# Antibody substitutions against a bacterial cold-shock domain

The binder covers a patch of exposed aromatic side chains on the β-strands of a bacterial cold-shock domain (CSD) protein, along with neighbouring loops that carry charged residues. It is an antibody Fv, numbered sequentially along each chain. All structures and binding outcomes here are computed predictions, not assay results.

Target sequence: MSDVKIDGTVKWFNPRKGYGFIATPDGRDIFVHYSSISGDGYKTLAEGDSVIFDIVEGDKGLRAENVIPKSASTTEEPVTEEQATEEVES

Starting design: VH: QVQLQQSGAELMKPGASVKISCKATGYSVTYSLMEWVKQRPGHGLEWIGEIDIYDGDANYNEKFKGKATFTADTSSNTAYMQLSSLTSEDSAVYYCAREVATSSGITFYWGQGTSVTVSS VL: DIKMTQSPSSMYASLGERVTITCKASQDIYKFLSWFQQKPGKSPKTLIYRTSNLQDGVPSRFSGSGSGQDYSLTISSLEYEDMGIYYCLQDNSVPLTFGSGTKLEIK

Initially, the third heavy-chain loop (CDR-H3) lies against target Trp12, Tyr19 and Phe21, while heavy-chain Glu35, Glu50 and Glu99 pair with target Lys17. The light chain covers target Trp12 through Arg16 and reaches Glu47. Each variant is built on and compared with the best design so far, and its substitutions carry forward only where stated.

## Variant 1

Heavy-chain Glu50→Trp + light-chain Phe32→Tyr + Val94→His replaces a salt bridge to target Lys17, a ring against Trp12, Phe13 and Asn14, and a glancing contact with Arg16. Predicted target engagement is greatly reduced. No reliable pose emerges, so the cost of trading a paired charge for a bulky ring remains conjecture.

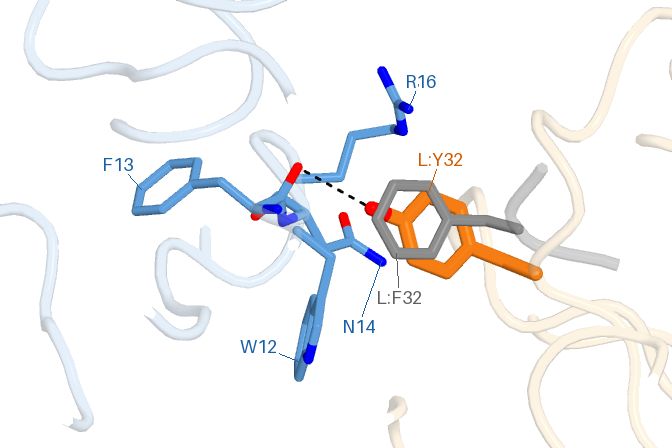
Light-chain Phe32→Tyr beside target Trp12, Phe13, Asn14 and Arg16, with the old side chain gray, the new one orange and target residues blue. Here and below, any dashes link polar atoms that lie close in one sampled model; the text follows the consensus of the predictions, so the two can differ.

## Variant 2

Heavy-chain Thr30→Lys + Thr102→Gly + light-chain Phe32→Trp enlarges that same ring and replaces threonines making backbone hydrogen bonds with target Lys60 and Trp12, respectively. Our model suggests that this hinders recognition.

The glycine keeps its bond, but the lysine only grazes target Lys60 and the tryptophan misses Phe13. Heavy-chain Ser103 leaves target Phe21, while light-chain Arg50 and Asp91 lose their Trp12 packing and Asn14 bond. The larger ring may displace its neighbours.

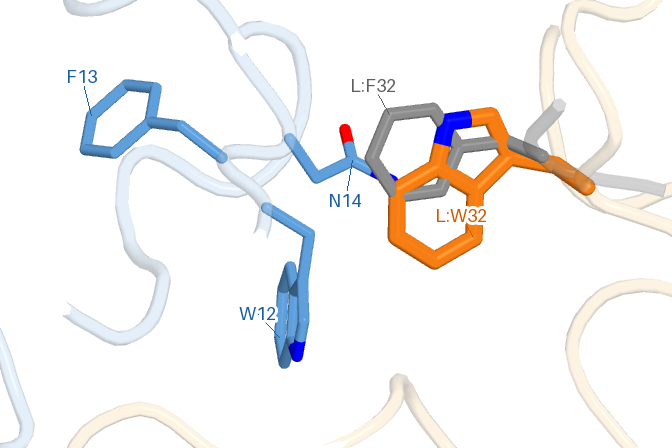
Light-chain Phe32→Trp beside target Trp12, Phe13 and Asn14.

## Variant 3

Heavy-chain Tyr31→Ser + Ser104→Pro + light-chain Asp91→Tyr alters residues that respectively rest on target Tyr19, Phe31 and His33, skim Lys11 and Trp12, and make a backbone hydrogen bond with Asn14. The binder is expected to bind less tightly. Its placement is uncertain; lost packing or a proline-constrained loop could contribute.

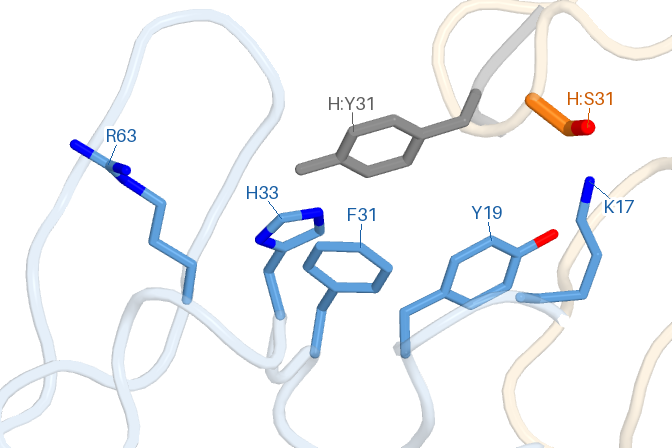
Heavy-chain Tyr31→Ser near target Tyr19, Phe31 and His33.

## Variant 4

Heavy-chain Thr30→Lys + Ile106→Leu changes the threonine bonded to target Lys60 and the isoleucine nestled among Trp12, Asn14, Lys17 and Tyr19. According to the prediction, the binder is about as good at holding the target, and the pair is not kept.

The pose shifts: the lysine rests against target Lys60, the leucine misses Tyr19, and heavy-chain Tyr31 leaves His33. Heavy-chain Glu35 and Glu50 release target Lys17. The contacts do not explain why these losses cost so little.

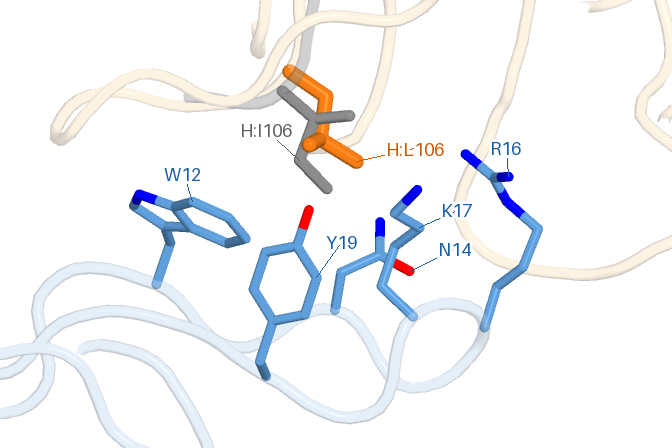
Heavy-chain Ile106→Leu among target Trp12, Asn14, Lys17 and Tyr19.

## Variant 5

Heavy-chain Thr102→Phe + Ser104→Val + light-chain Phe32→Thr changes residues around target Trp12, which they meet through a backbone bond, a faint touch and ring packing, respectively. Computed engagement is reduced, with no dependable pose. Threonine is probably too small to replace the light-chain ring.

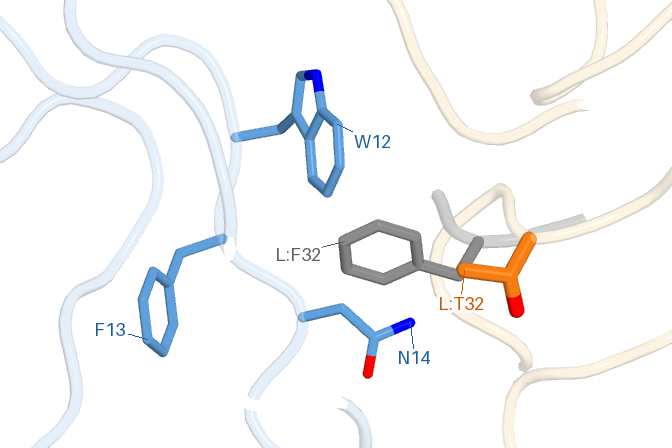
Light-chain Phe32→Thr beside target Trp12, Phe13 and Asn14.

## Variant 6

Heavy-chain Thr102→Phe + Ser104→Leu adds hydrophobic bulk where the threonine bonds to target Trp12 and the serine skims Lys11 and Trp12. Our model suggests that this hinders recognition. Those contacts persist, but heavy-chain Ser103 loses its backbone bond with target Lys11. The bulk seems to disturb the loop without adding packing.

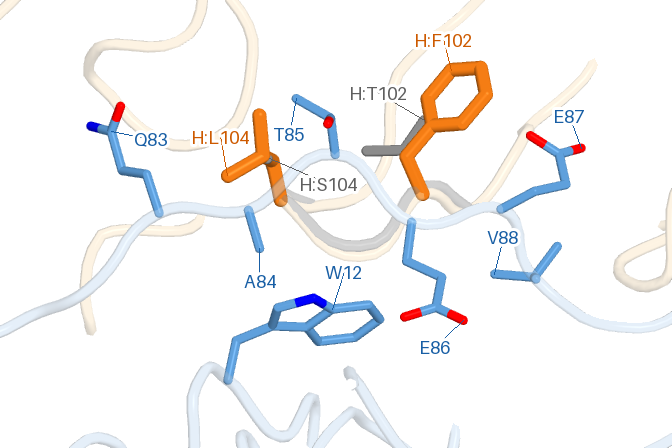
Heavy-chain Thr102→Phe + Ser104→Leu near target Trp12 and Gln83 through Val88, with the old binder laid onto the new pose.

## Variant 7

Heavy-chain Gly105→Ser + light-chain Phe32→His replaces a glycine brushing target Trp12 and the ring covering Trp12, Phe13 and Asn14. The binder is predicted to bind far less tightly. No pose is trustworthy, though a serine might crowd the loop and histidine is more polar than the ring it replaces.

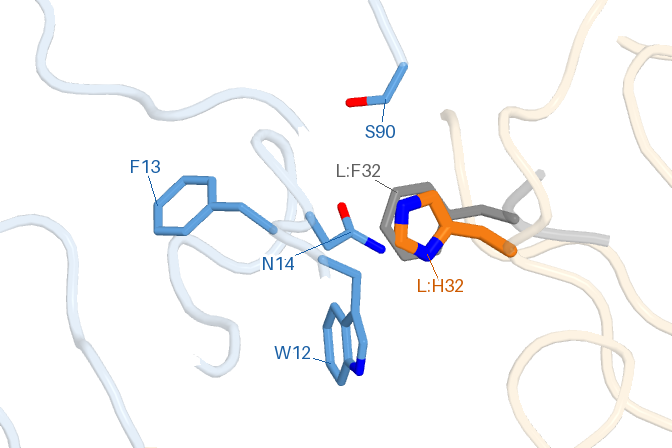
Light-chain Phe32→His beside target Trp12, Phe13 and Asn14.

## Variant 8

Heavy-chain Tyr31→Met + Ile106→Leu + light-chain Asn92→Leu changes the tyrosine on target Tyr19, Phe31 and His33, the isoleucine between Trp12 and Tyr19, and an asparagine scarcely reaching Asn14, Pro15 and Arg16. According to the prediction, the binder holds the target better, making this the best design so far.

Light-chain Leu92 now rests on target Pro15. The methionine retains target Tyr19 and Phe31, and heavy-chain Leu106 retains Trp12, Asn14 and Tyr19, although heavy-chain Glu35 loses its Lys17 salt bridge. Covering the nonpolar proline ring plausibly helps, but no substitution is tested alone.

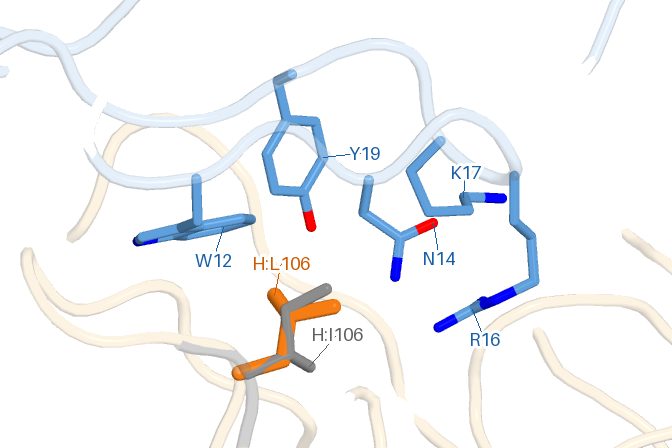
Heavy-chain Ile106→Leu among target Trp12, Asn14, Lys17 and Tyr19.

## Variant 9

The substitutions are heavy-chain Ser103→Asp + light-chain Phe32→Ser + Arg50→Gly. The original serine makes backbone bonds with target Lys11 and Trp12, fits against Phe21 and hydrogen-bonds to Asp29. Both light-chain residues flank target Trp12, and the arginine pairs with Glu47.

Predicted engagement falls sharply, and the pose is unresolved. The aspartate may repel target Asp29, while the smaller light-chain residues would uncover Trp12.

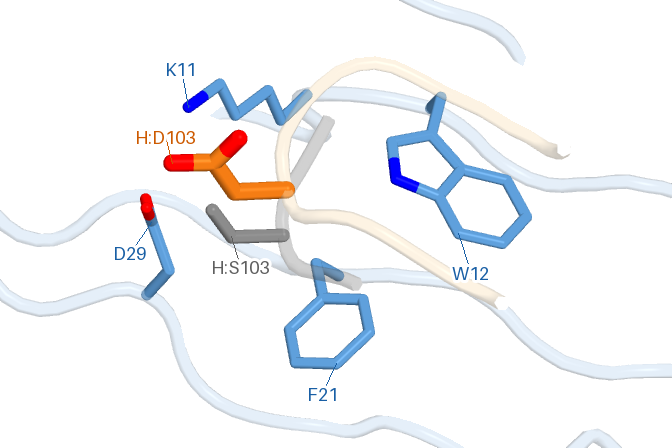
Heavy-chain Ser103→Asp near target Lys11, Trp12, Phe21 and Asp29.

## Variant 10

Heavy-chain Glu99→Gln + Ser103→Trp neutralizes a glutamate now paired with target Arg16 and enlarges the serine tucked against Phe21 and Asp29. Our model suggests that this severely hinders recognition. Without a credible pose, lost charge pairing and crowding are both possible causes.

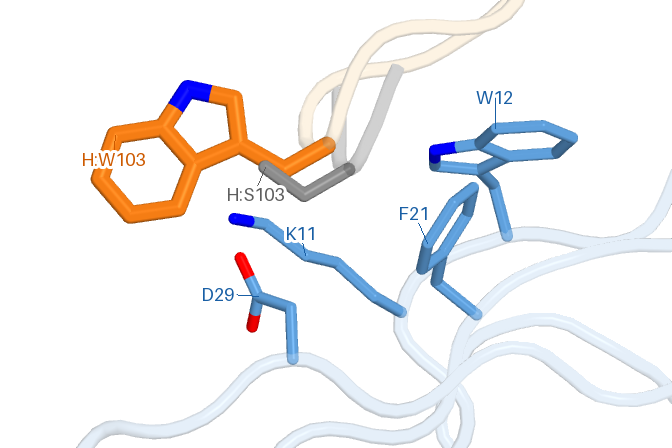
Heavy-chain Ser103→Trp near target Lys11, Trp12, Phe21 and Asp29.

## Variant 11

Heavy-chain Thr30→Glu + Gly105→Asp places acids where threonine leans on target Lys60 and glycine brushes Trp12. The binder is expected to bind much less tightly.

The glutamate meets target Phe31 and Lys60, and the aspartate hydrogen-bonds to Trp12. The pose shifts, creating contacts elsewhere but breaking those of heavy-chain Glu99, Ala101 and Thr102 with target Arg16, Tyr19 and Trp12, respectively. The gains apparently cannot repay unseating CDR-H3.

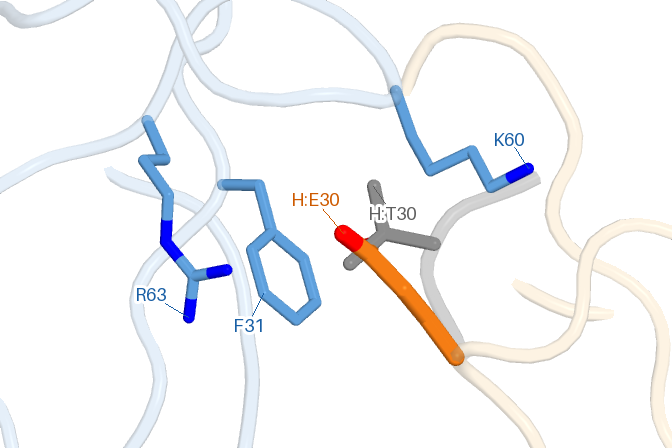
Heavy-chain Thr30→Glu near target Phe31, Lys60 and Arg63.

## Variant 12

Heavy-chain Ser103→Asn + Leu106→Ile + light-chain Arg50→Gly changes the serine bonded to target Asp29, the leucine on Trp12, Asn14 and Tyr19, and the arginine spanning Trp12 and Glu47. According to the prediction, the binder is far worse at holding the target. No clear pose results; even asparagine may be too large, and glycine cannot replace the salt bridge.

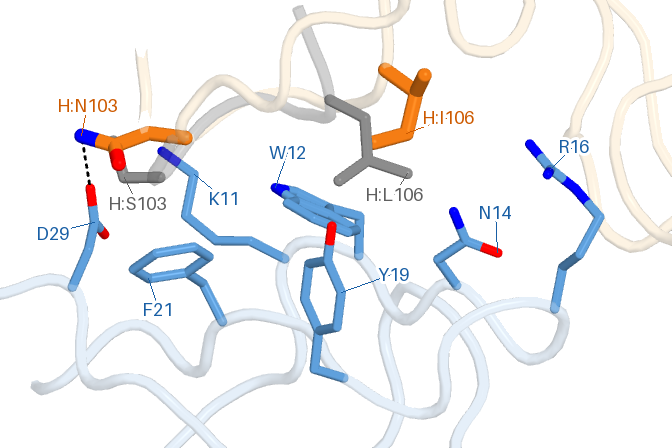
Heavy-chain Ser103→Asn + Leu106→Ile near target Trp12, Tyr19, Phe21 and Asp29.

## Variant 13

Heavy-chain Thr30→Lys + light-chain Phe32→Trp replaces the threonine against target Lys60 and the ring against Trp12, Phe13 and Asn14. Modelled engagement is reduced. As in variant 2, the lysine hardly reaches target Lys60, the tryptophan misses Phe13, and heavy-chain Ser103 leaves Phe21. The repetition suggests that the larger ring fits poorly.

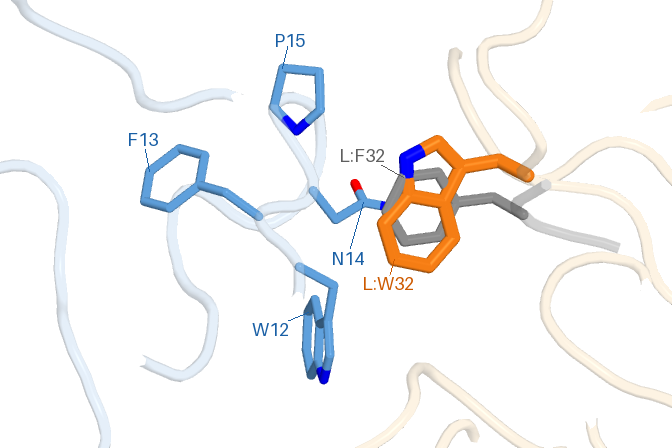
Light-chain Phe32→Trp beside target Trp12 through Pro15.

## Variant 14

Heavy-chain Thr102→Gly + light-chain Phe32→Trp changes residues meeting target Trp12 through a backbone bond and ring packing. Our model suggests that this strongly hinders recognition. The pose is uncertain, but a more flexible CDR-H3 might compound an oversized ring.

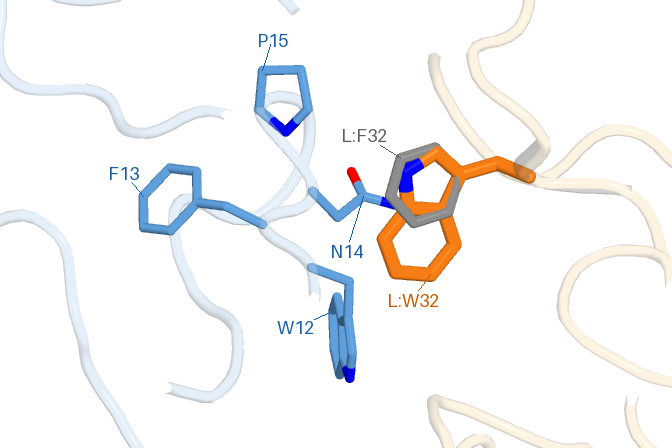
Light-chain Phe32→Trp beside target Trp12 through Pro15, with the variant laid onto the earlier design's pose.

## Variant 15

Heavy-chain Val29→Leu + Ser103→Tyr + Ser104→Phe enlarges a valine grazing target Lys60, the serine against Phe21 and Asp29, and its neighbour skimming Lys11 and Trp12. The binder is predicted to bind far less tightly. No convincing pose forms, perhaps because the loop tip lacks room for aromatic rings.

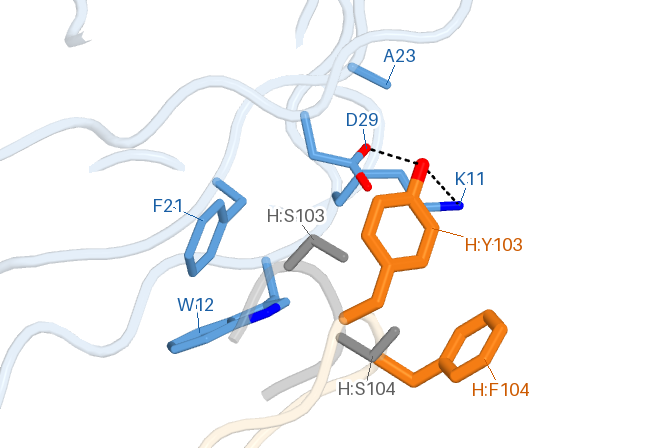
Heavy-chain Ser103→Tyr + Ser104→Phe near target Lys11, Trp12, Phe21 and Asp29.

## Variant 16

Heavy-chain Thr30→Lys + Tyr54→Asn changes a threonine resting on target Lys60 and a tyrosine just reaching it. According to the prediction, the binder holds the target better, and both substitutions carry forward. Neither new residue contacts the target consistently, so the contacts leave this gain unexplained.

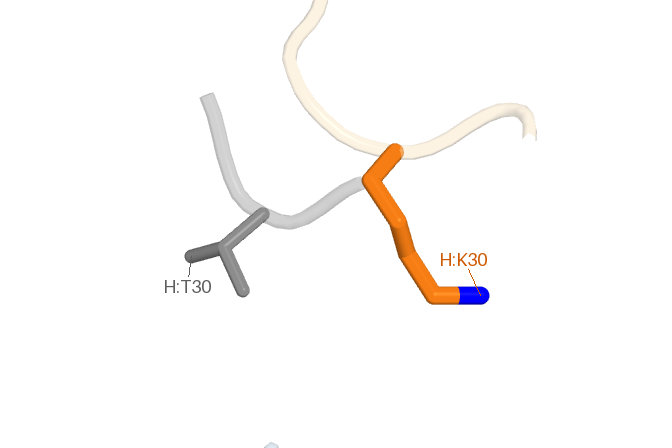
Heavy-chain Thr30→Lys, with the old binder laid onto the new pose and no target residue close enough to draw.

## Variant 17

Heavy-chain Val29→Ser + Leu33→Thr replaces a valine now without lasting target contact and a leucine lying against target Lys17. Predicted engagement improves, and both substitutions are kept.

The threonine hydrogen-bonds to target Lys17, the serine makes no stable contact, and heavy-chain Met31 regains packing against target Phe31. A hydroxyl probably suits the lysine's charged end better than leucine does, although the serine may contribute indirectly.

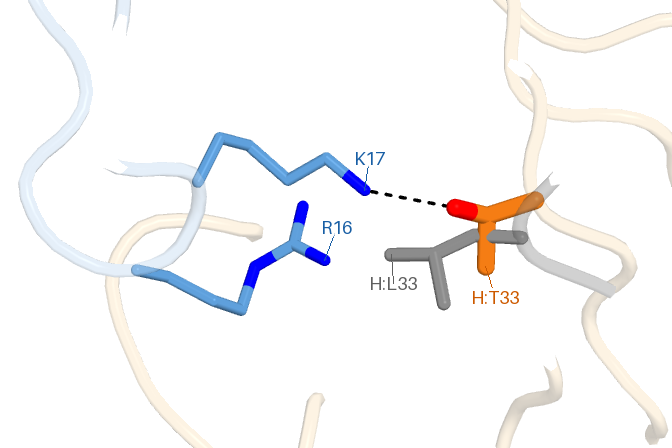
Heavy-chain Leu33→Thr beside target Arg16 and Lys17.

## Variant 18

Heavy-chain Glu50→Gln + Leu106→Val + light-chain Phe32→His changes a glutamate now paired with target Arg16, the leucine among Trp12, Asn14, Lys17 and Tyr19, and the ring on Trp12 through Asn14. Our model suggests that this greatly hinders recognition.

The glutamine only brushes target Arg16, the valine retains just Trp12, and the histidine bonds to the Phe13 backbone but leaves Trp12. Heavy-chain Met31 also loses target Phe31, and light-chain Arg50 its bond to the Lys11 backbone. Lost charge and packing probably outweigh the new hydrogen bond.

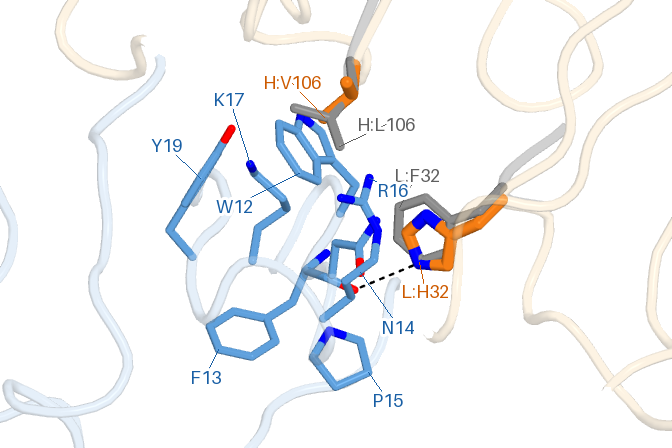
Light-chain Phe32→His + heavy-chain Leu106→Val near target Trp12 through Lys17 and Tyr19.

## What the predictions favor

Variant 17 is the best design overall, with far better predicted binding than the start. It carries heavy-chain Val29→Ser + Thr30→Lys + Tyr31→Met + Leu33→Thr + Tyr54→Asn + Ile106→Leu and light-chain Asn92→Leu.

Final design: VH: QVQLQQSGAELMKPGASVKISCKATGYSSKMSTMEWVKQRPGHGLEWIGEIDINDGDANYNEKFKGKATFTADTSSNTAYMQLSSLTSEDSAVYYCAREVATSSGLTFYWGQGTSVTVSS VL: DIKMTQSPSSMYASLGERVTITCKASQDIYKFLSWFQQKPGKSPKTLIYRTSNLQDGVPSRFSGSGSGQDYSLTISSLEYEDMGIYYCLQDLSVPLTFGSGTKLEIK

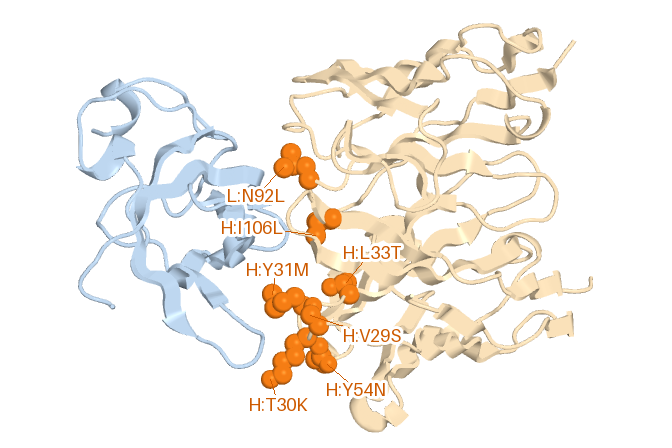
The final complex, with the target pale blue, the binder pale orange and side chains that differ from the start as orange spheres.

Because substitutions come in groups, preferences at single positions are inferences. The predictions favor enclosing target Trp12 with light-chain Phe32, light-chain Arg50 and a leucine-sized aliphatic residue at heavy-chain 106. They also favor a compact CDR-H3 tip, where heavy-chain Thr102 and Ser103 make backbone bonds and the small serine hydroxyl reaches target Asp29.

Around that core, they favor complementary charges: heavy-chain Glu50 and Glu99 and light-chain Asp91 face the target's Arg16–Lys17 loop, with heavy-chain Thr33 adding a hydrogen bond, while light-chain Lys31 and Arg50 face target Glu47. Nonpolar side chains suit light-chain 92, over target Pro15, and heavy-chain 31, over target Tyr19 and Phe31.

The predictions disfavor every tested combination that replaces light-chain Phe32, alters heavy-chain 102 through 105, or removes the charge from heavy-chain Glu50, heavy-chain Glu99 or light-chain Arg50. They favor preserving those positions and adjusting the rim of the interface.